A nanobody against a DUF4359 domain-containing protein from Kordia

A phenylalanine at the end of a serine- and threonine-rich stretch of strand was the landmark of this site, offering an aromatic surface beside a run of polar side chains. It belonged to the target, a DUF4359 domain-containing protein from Kordia. All structures and binding outcomes described here were computed by prediction, and none was measured.

Target sequence: MRLILITIISLITFSVSAQSKDEIIKELESVLKKHCISTQLKNAEIYYNTEEKIFDFGTRYNLRTTKLTYEFAGTAQEPIHMLQFVRDEKPNSSTSFFFDTKKSVYRVLDLIYLLKKLE

Starting nanobody: QVQLQESGGGLVQAGGSLRLSCAASGRTDIIKAMGWFRQAPGKEREFVTAIRWSGSITNYADSVKGRFTISRDNAKNTAYLQMNSLKPEDTAVYYCAGTDSDKSPIEALQMYWGQGTQVTVSS

Structure prediction before any mutation:
């Protein structure tokens, strides 16, 4: 019984780790399709290289050297919620993608931080 | 390469006025719109207003409508923010921003930022 339990626990641990990366990407793609307005990112197929920390949706970002931030533009009547990518080597410029809600931008930020934490 | 430099910030009494300037240099031919954002202590950066380089279409945050006016001088590659009837809640670092599009983007928007100028409105 004890040997069988250890074997089962090992299998559960391995499955959760593999599904965690794929689950993060699947959730990220779902949030983007639902809430992103910018079609370049909305319809992207996401790839992530865990060892190099490369986030790739057709454009490649090294998460070690890229800051992601939320910015608000527009008005209460016409809100514009932005996800910004700022590369460390070009701190005076950014690439911005538009979203329908502030909450969805922060959800994307959270999911990308979860990817960055993977080993 | 686009460089933006703000000027005109400072300390002013409530009810007073300030005029901010943002001068663009470098590859100014790629700039299609310029605008202003602000960040108050402990708050996220927020949009204030923008003006298209090609025309007069402007957009104002509700909190500044009727008090702030954006304008441009294309010959000097400069945008101006006239701030009237200033309130303590207008206290912030004001950032100039330039963009490579003046339309609602379906694709990604490239943005260029100044370093900011402090505006402080005392009661």
């Amino acid at each position: 019984m004890r040997l069988i339990l250890i074997t089962i626990i090992s299998l559960i641990t391995f499955s959760v780790s593999a599904q965690s990366k794929d689950e993060i990407i699947k959730e990220l793609e779902s949030v983007l399709k639902k809430h992103c307005i910018s079609t370049q990112l909305k319809n992207a197929e996401i790839y992530y290289n865990t060892e190099e920390k490369i986030f790739d949706f057709g454009t490649r970002y090294n998460l070690r050297t890229t800051k992601l931030t939320y910015e608000f533009a527009g008005t209460a009547q016409e809100p514009i919620h932005m996800l910004q990518f700022v590369r460390d080597e070009k701190p005076n410029s950014s690439t911005s993608f538009f979203f329908d809600t502030k909450k969805s931008v922060y959800r994307v930020l959270d999911l990308i931080y979860l990817l960055k934490k993977l080993e | 390469q686009v460089q933006l430099q703000e000027s005109g910030g400072g300390l002013v009494q409530a009810g007073g006025s300030l005029r901010l300037s943002c001068a663009a240099s470098g590859r100014t031919d790629i700039i299609k719109a310029m605008g202003w954002f602000r960040q108050a202590p402990g708050k996220e950066r927020e949009f204030v207003t923008a003006i298209r380089w090609s025309g007069s279409i402007t957009n104002y945050a509700d909190s500044v409508k009727g008090r702030f006016t954006i304008s441009r001088d294309n010959a000097k590659n400069t945008a101006y923010l006239q701030m009237n009837s200033l309130k303590p809640e207008d206290t912030a670092v004001y950032y100039c921003a330039g963009t490579d599009s003046d339309k609602s983007p379906i694709e990604a928007l490239q943005m260029y930022w100044g370093q900011g100028t402090q505006v402080t409105v005392s009661s």

Numbering is sequential along each chain and follows no antibody scheme. The nanobody's CDR3 lay along that strand, with L109, M111 and framework W113 making backbone hydrogen bonds to the target's S96, S94 and N92. Binder P105 and L109 rested on the landmark, target F98, while binder Q110 hydrogen-bonded to target T95. Framework F37, R45 and F47 met the target's E71 to G74. Each round mutated the template, meaning the best design so far, and was compared with it.

Round 1 tried Q110Y/M111Y, and the modelled interaction became much weaker. No reliable pose emerged. The binder's Q110 had bonded to target T95 and its M111 had nestled against target M82, so two bulky rings may have disrupted the strand pairing, though neither can be blamed alone.

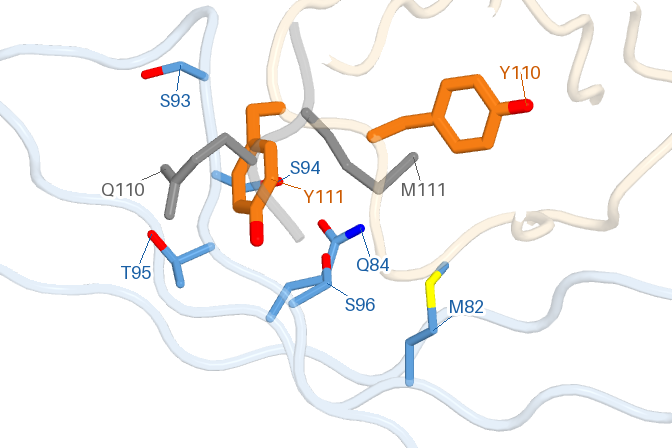
Q110Y/M111Y overlaid on the template's pose near target M82, S94 and T95, with old side chains gray, new ones orange and target residues blue. The close-ups each come from a single predicted structure, whose polar contacts are dashed; the discussion ignores those that don't recur across predictions.

In round 2, L109F left the modelled interaction essentially unchanged. Like leucine, phenylalanine kept the backbone bond to target S96 and lay against target F98. Binder W113 gained contact with target E71, but the template stayed as it was.

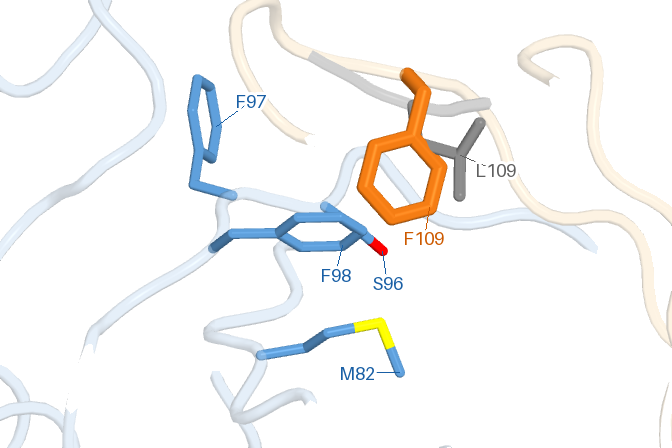
L109F beside target M82, S96, F97 and F98.

Round 3 tested L109W, which strengthened the modelled interaction and was carried forward. Its target partners were still S96 and F98. The larger indole probably covered F98 more fully; aromatic character alone seems insufficient, since phenylalanine had brought no gain.

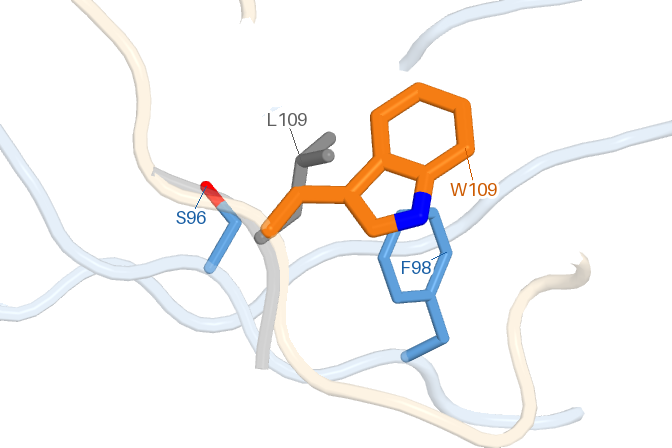
L109W with target S96 and F98.

With P105T/W109I in round 4, the modelled interaction held about level and the template was retained. Both new side chains reached target F98, although T105 lacked proline's backbone bond to target S38. Binder A108 gained a backbone bond to target Q40 and binder Q110 settled against target T95, perhaps offsetting the loss of the indole.

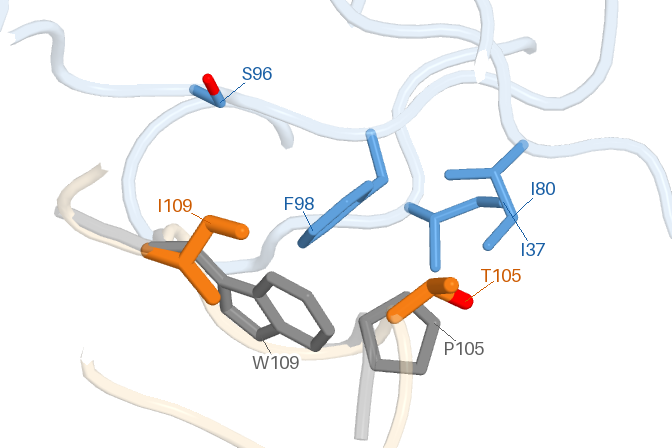
P105T/W109I among target I37, I80, S96 and F98.

Round 5 introduced K103Y/Y112W. The modelled interaction grew stronger, and both mutations entered the template. Position 103 had no lasting target contact before or after, and W112 only grazed target N92 and S93, where tyrosine had rested on S93. Binder N59, in CDR2, picked up target T75, but the contacts do not really explain the gain.

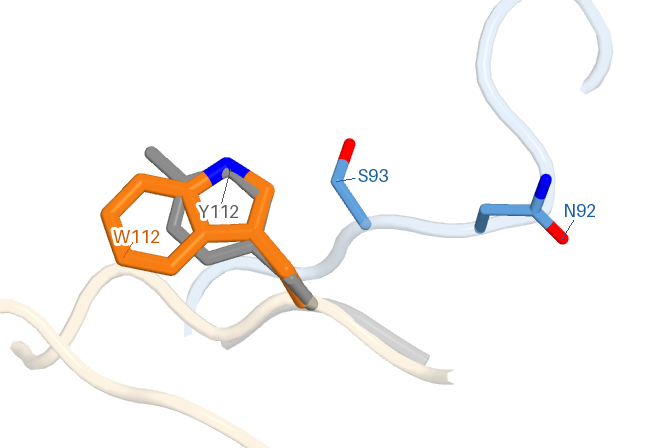
Y112W next to target N92 and S93.

Round 6, P105A/I106F, made no appreciable difference to the modelled interaction and was not kept. Alanine still touched target F98 but gave up proline's contacts with target I37 and S38. F106 took over I37 and added a second hydrogen bond to target T39, while binder N59 lost target T75. The gains and losses may have cancelled.

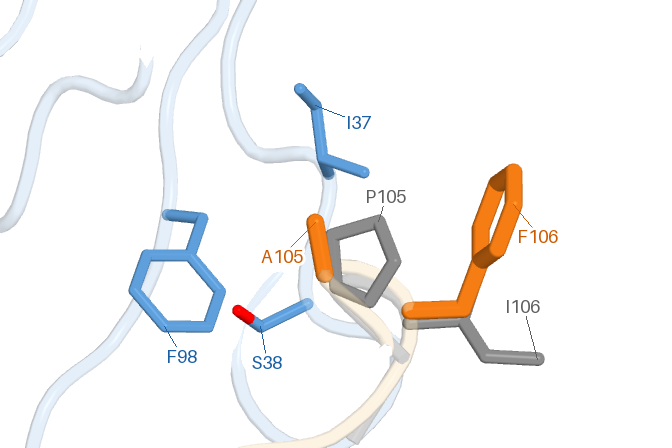
P105A/I106F near target I37, S38 and F98.

E107P/W112F, in round 7, weakened the modelled interaction sharply. Both original residues had only brushed the target, yet the variant had no dependable pose. Proline restricts the backbone and removes an amide hydrogen, so it may have distorted CDR3, but the smaller ring at 112 could also have contributed.

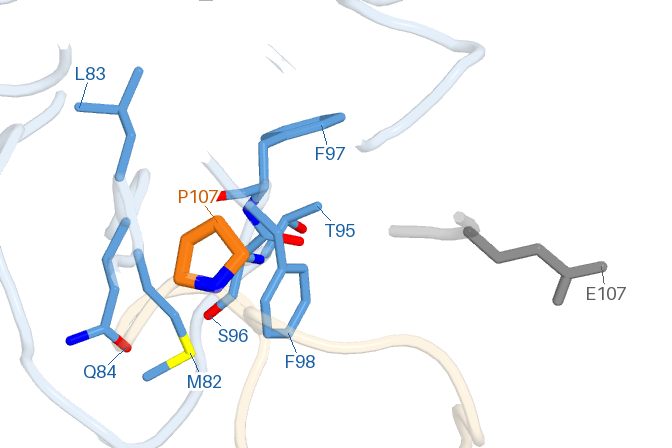
E107P overlaid on the template's pose near target T95, S96, F97 and F98.

Round 8 combined W109F/Q110Y, and the modelled interaction was far weaker. The pose became too uncertain to interpret. Phenylalanine at 109 had been tolerated in round 2, so suspicion falls mainly on replacing the glutamine that bonded to target T95, a mutation shared with round 1.

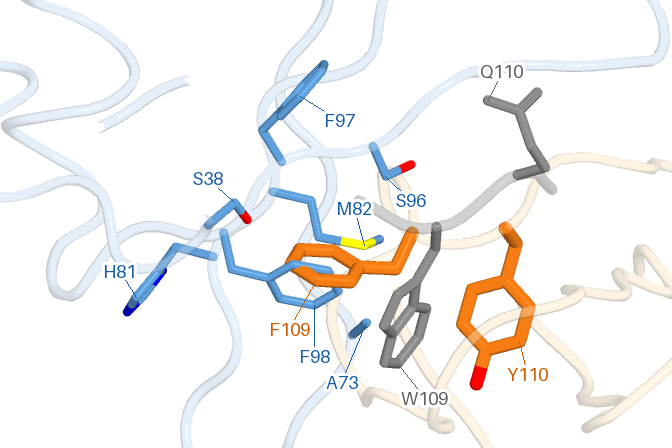
W109F/Q110Y overlaid on the template's pose near target M82, S96, F97 and F98.

In round 9, E107L/Q110A produced a much weaker modelled interaction. No trustworthy pose was found. Binder E107 had been marginal at the interface, whereas Q110 had supplied the bond to target T95. Alanine is small, so crowding at 110 could not explain this result; losing the polar amide is a likelier common cause.

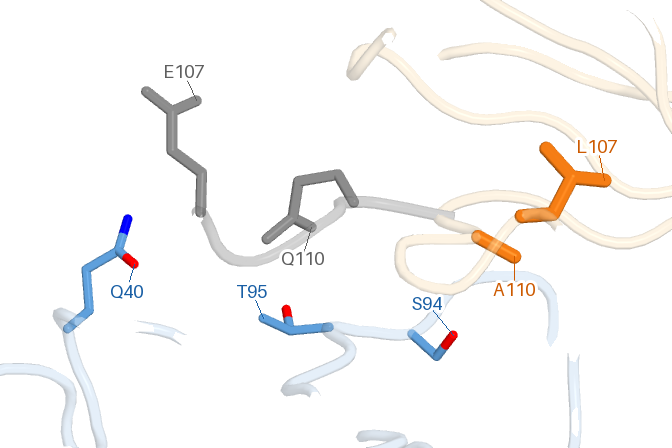
E107L/Q110A overlaid on the template's pose near target Q40, S94 and T95.

The modelled interaction after P105K/E107F, round 10, was about the same, so the template stood. K105 kept the backbone bond to target S38 and lay against target I80 and F98, presumably through its long hydrocarbon stem. F107 remained as peripheral as glutamate, and binder R45 and N59 lost packing against target E71 and T75. Tolerance of a large nonpolar residue at 107 pointed further toward Q110A as the trouble in round 9.

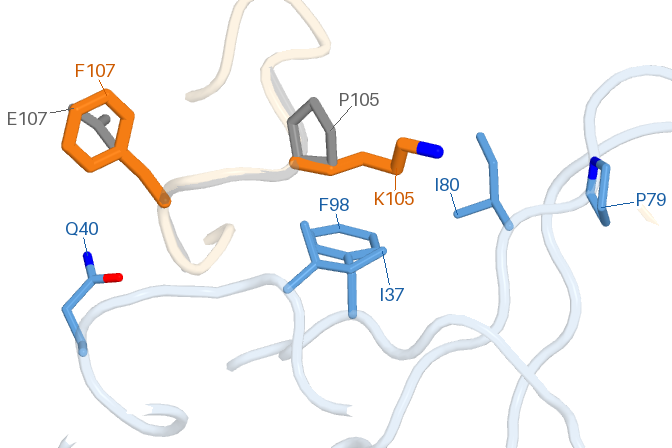
P105K/E107F with target I37, Q40, I80 and F98.

Round 11 brought P105N/W109Q, and the modelled interaction weakened greatly. Q109 still met target S96 and F98, but N105 lost target I37 and S38 and scarcely reached F98. Although binder I106 gained I37, two polar amides were probably poor replacements for the nonpolar rings around F98.

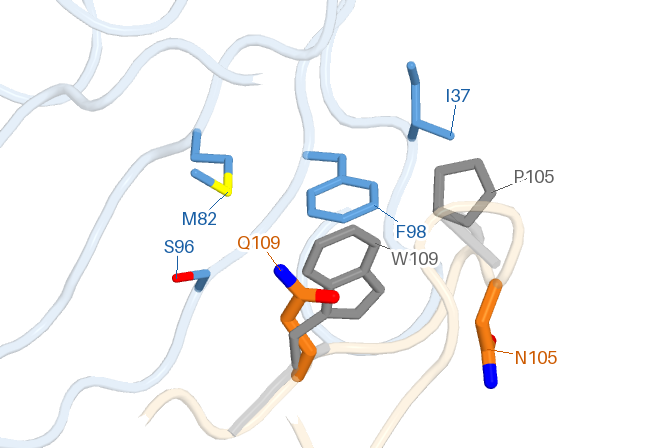
P105N/W109Q near target I37, M82, S96 and F98.

P105S/A108L gave a weaker modelled interaction in round 12. S105 made only glancing contact with target F98. L108 lay against target Q40 and F97 but lacked alanine's backbone bond to Q40. Binder I106 traded its backbone pairing with target T39 for contact with I37, while binder E107 formed bonds to target S38 and T39. The loop had apparently shifted, through either mutation or both.

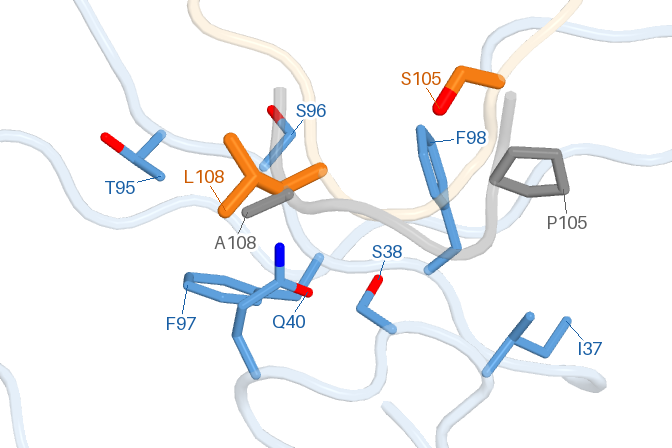
P105S/A108L among target S38, Q40, F97 and F98.

Round 13 made S104D/I106S; the modelled interaction strengthened, and this became the template. Position 104 had no persistent target contact either way. S106 preserved the backbone pairing with target T39 and added a second hydrogen bond to it. That bond may have helped, but F106 had made it too without a net gain, so the credit cannot be assigned.

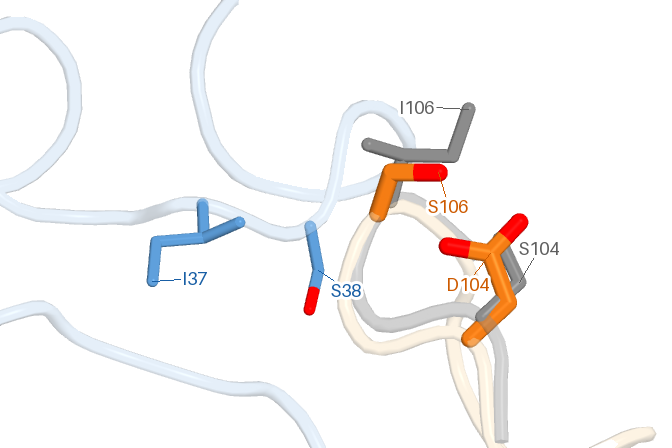
S104D/I106S beside target I37 and S38.

Round 14 tried Y103K/S106G, which weakened the modelled interaction. In the template, binder Y103 now bonded to the backbone of target A73 and leaned on target I80; lysine did neither. G106 retained only one bond to target T39, and binder A108 lost its bond to target Q40. Both the missing ring and glycine's flexibility are plausible causes.

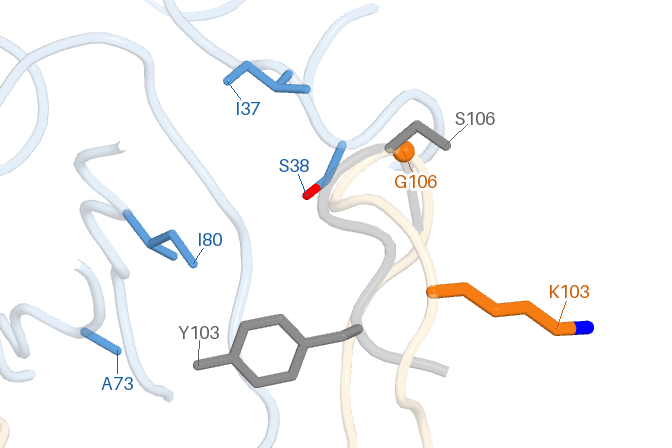
Y103K/S106G with target I37, S38, A73 and I80.

With W53S/E107V in round 15, the modelled interaction became stronger, and both mutations were kept. Position 53, in CDR2, had no regular target contact in either form. V107, like glutamate, only skimmed target S38, Q40 and F98. The contacts leave this gain unexplained.

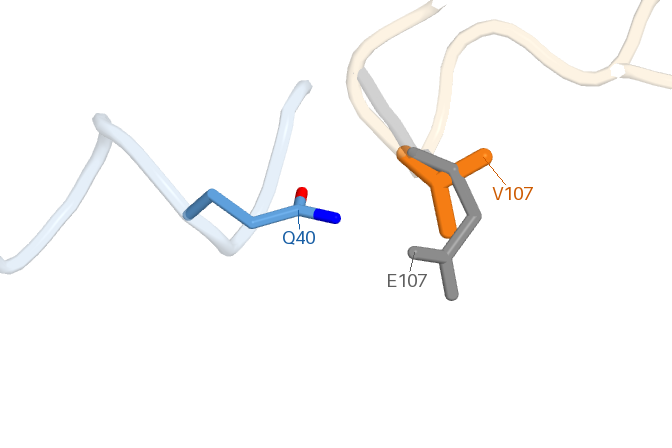
E107V near target Q40.

Round 16 tested T58I/S106A and yielded a weaker modelled interaction. Position 58 stayed out of steady contact, and A106 kept both bonds to target T39. Binder N59 lost target T75, possibly because its neighbor had changed, but the same loss had come without a net penalty in rounds 6 and 10, so the cause remains unclear.

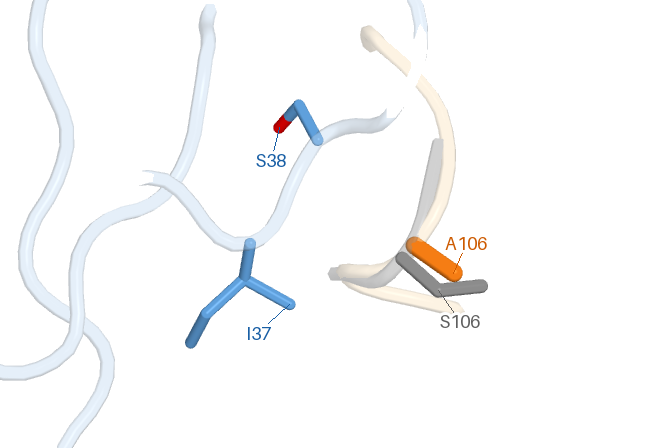
S106A beside target I37 and S38.

In round 17, Q110L/M111S left the modelled interaction far weaker. The variant had no convincing pose. Binder Q110 had bonded to target T95 and the backbone of S94, which leucine's side chain cannot do, and serine is probably too short to reproduce M111's packing against target M82 and S96.

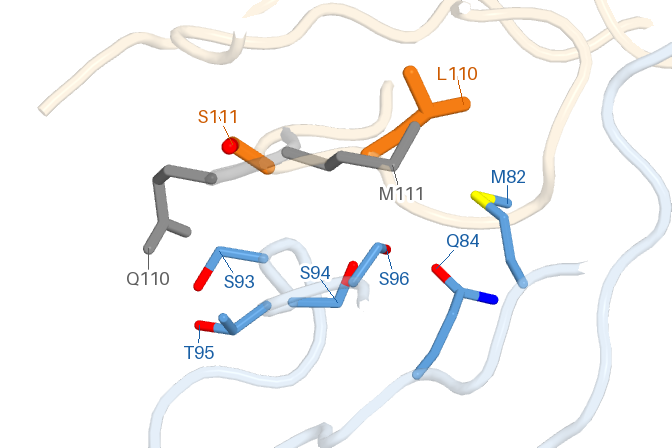
Q110L/M111S overlaid on the template's pose near target M82, S94, T95 and S96.

The best design overall was the template from round 15, carrying W53S/K103Y/S104D/I106S/E107V/L109W/Y112W. Its modelled interaction was much stronger than the starting nanobody's, and its interface was predicted with confidence.

Final nanobody: QVQLQESGGGLVQAGGSLRLSCAASGRTDIIKAMGWFRQAPGKEREFVTAIRSSGSITNYADSVKGRFTISRDNAKNTAYLQMNSLKPEDTAVYYCAGTDSDYDPSVAWQMWWGQGTQVTVSS

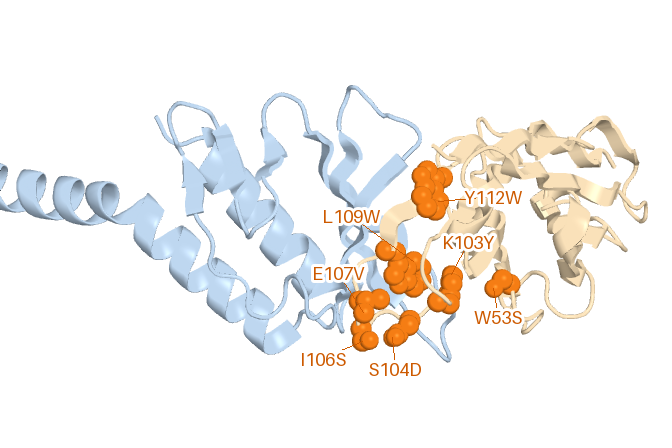
The final complex, with the target pale blue, the binder pale orange and side chains that differ from the start as orange spheres.

The predictions favor a binder that pairs its backbone with the target's N92, S94 and S96 through positions 113, 111 and 109. Along that stretch they favor glutamine at 110 for hydrogen bonding to target S94 and T95, and methionine at 111 against target M82. Every variant lacking Q110 lost a reliable pose, although each also carried a second mutation. Target F98 appears to want nonpolar cover from tryptophan at 109, the only gain traced to a single mutation, and from proline or another side chain able to reach it at 105.

Around this core, the favored binder has serine at 106 and alanine at 108, bonding through their backbones to target T39 and Q40, and tyrosine at 103 against target A73 and I80. Framework F37 and F47 cover the target's A73 region, and R45 forms a salt bridge with target E71. Position 107 is more permissive, accepting glutamate, phenylalanine or valine. The predictions argue against replacing Q110 or M111 and against placing polar amides at both 105 and 109. More tentatively, they discourage proline at 107, serine at 105 together with leucine at 108, and glycine at 106 together with loss of the tyrosine at 103.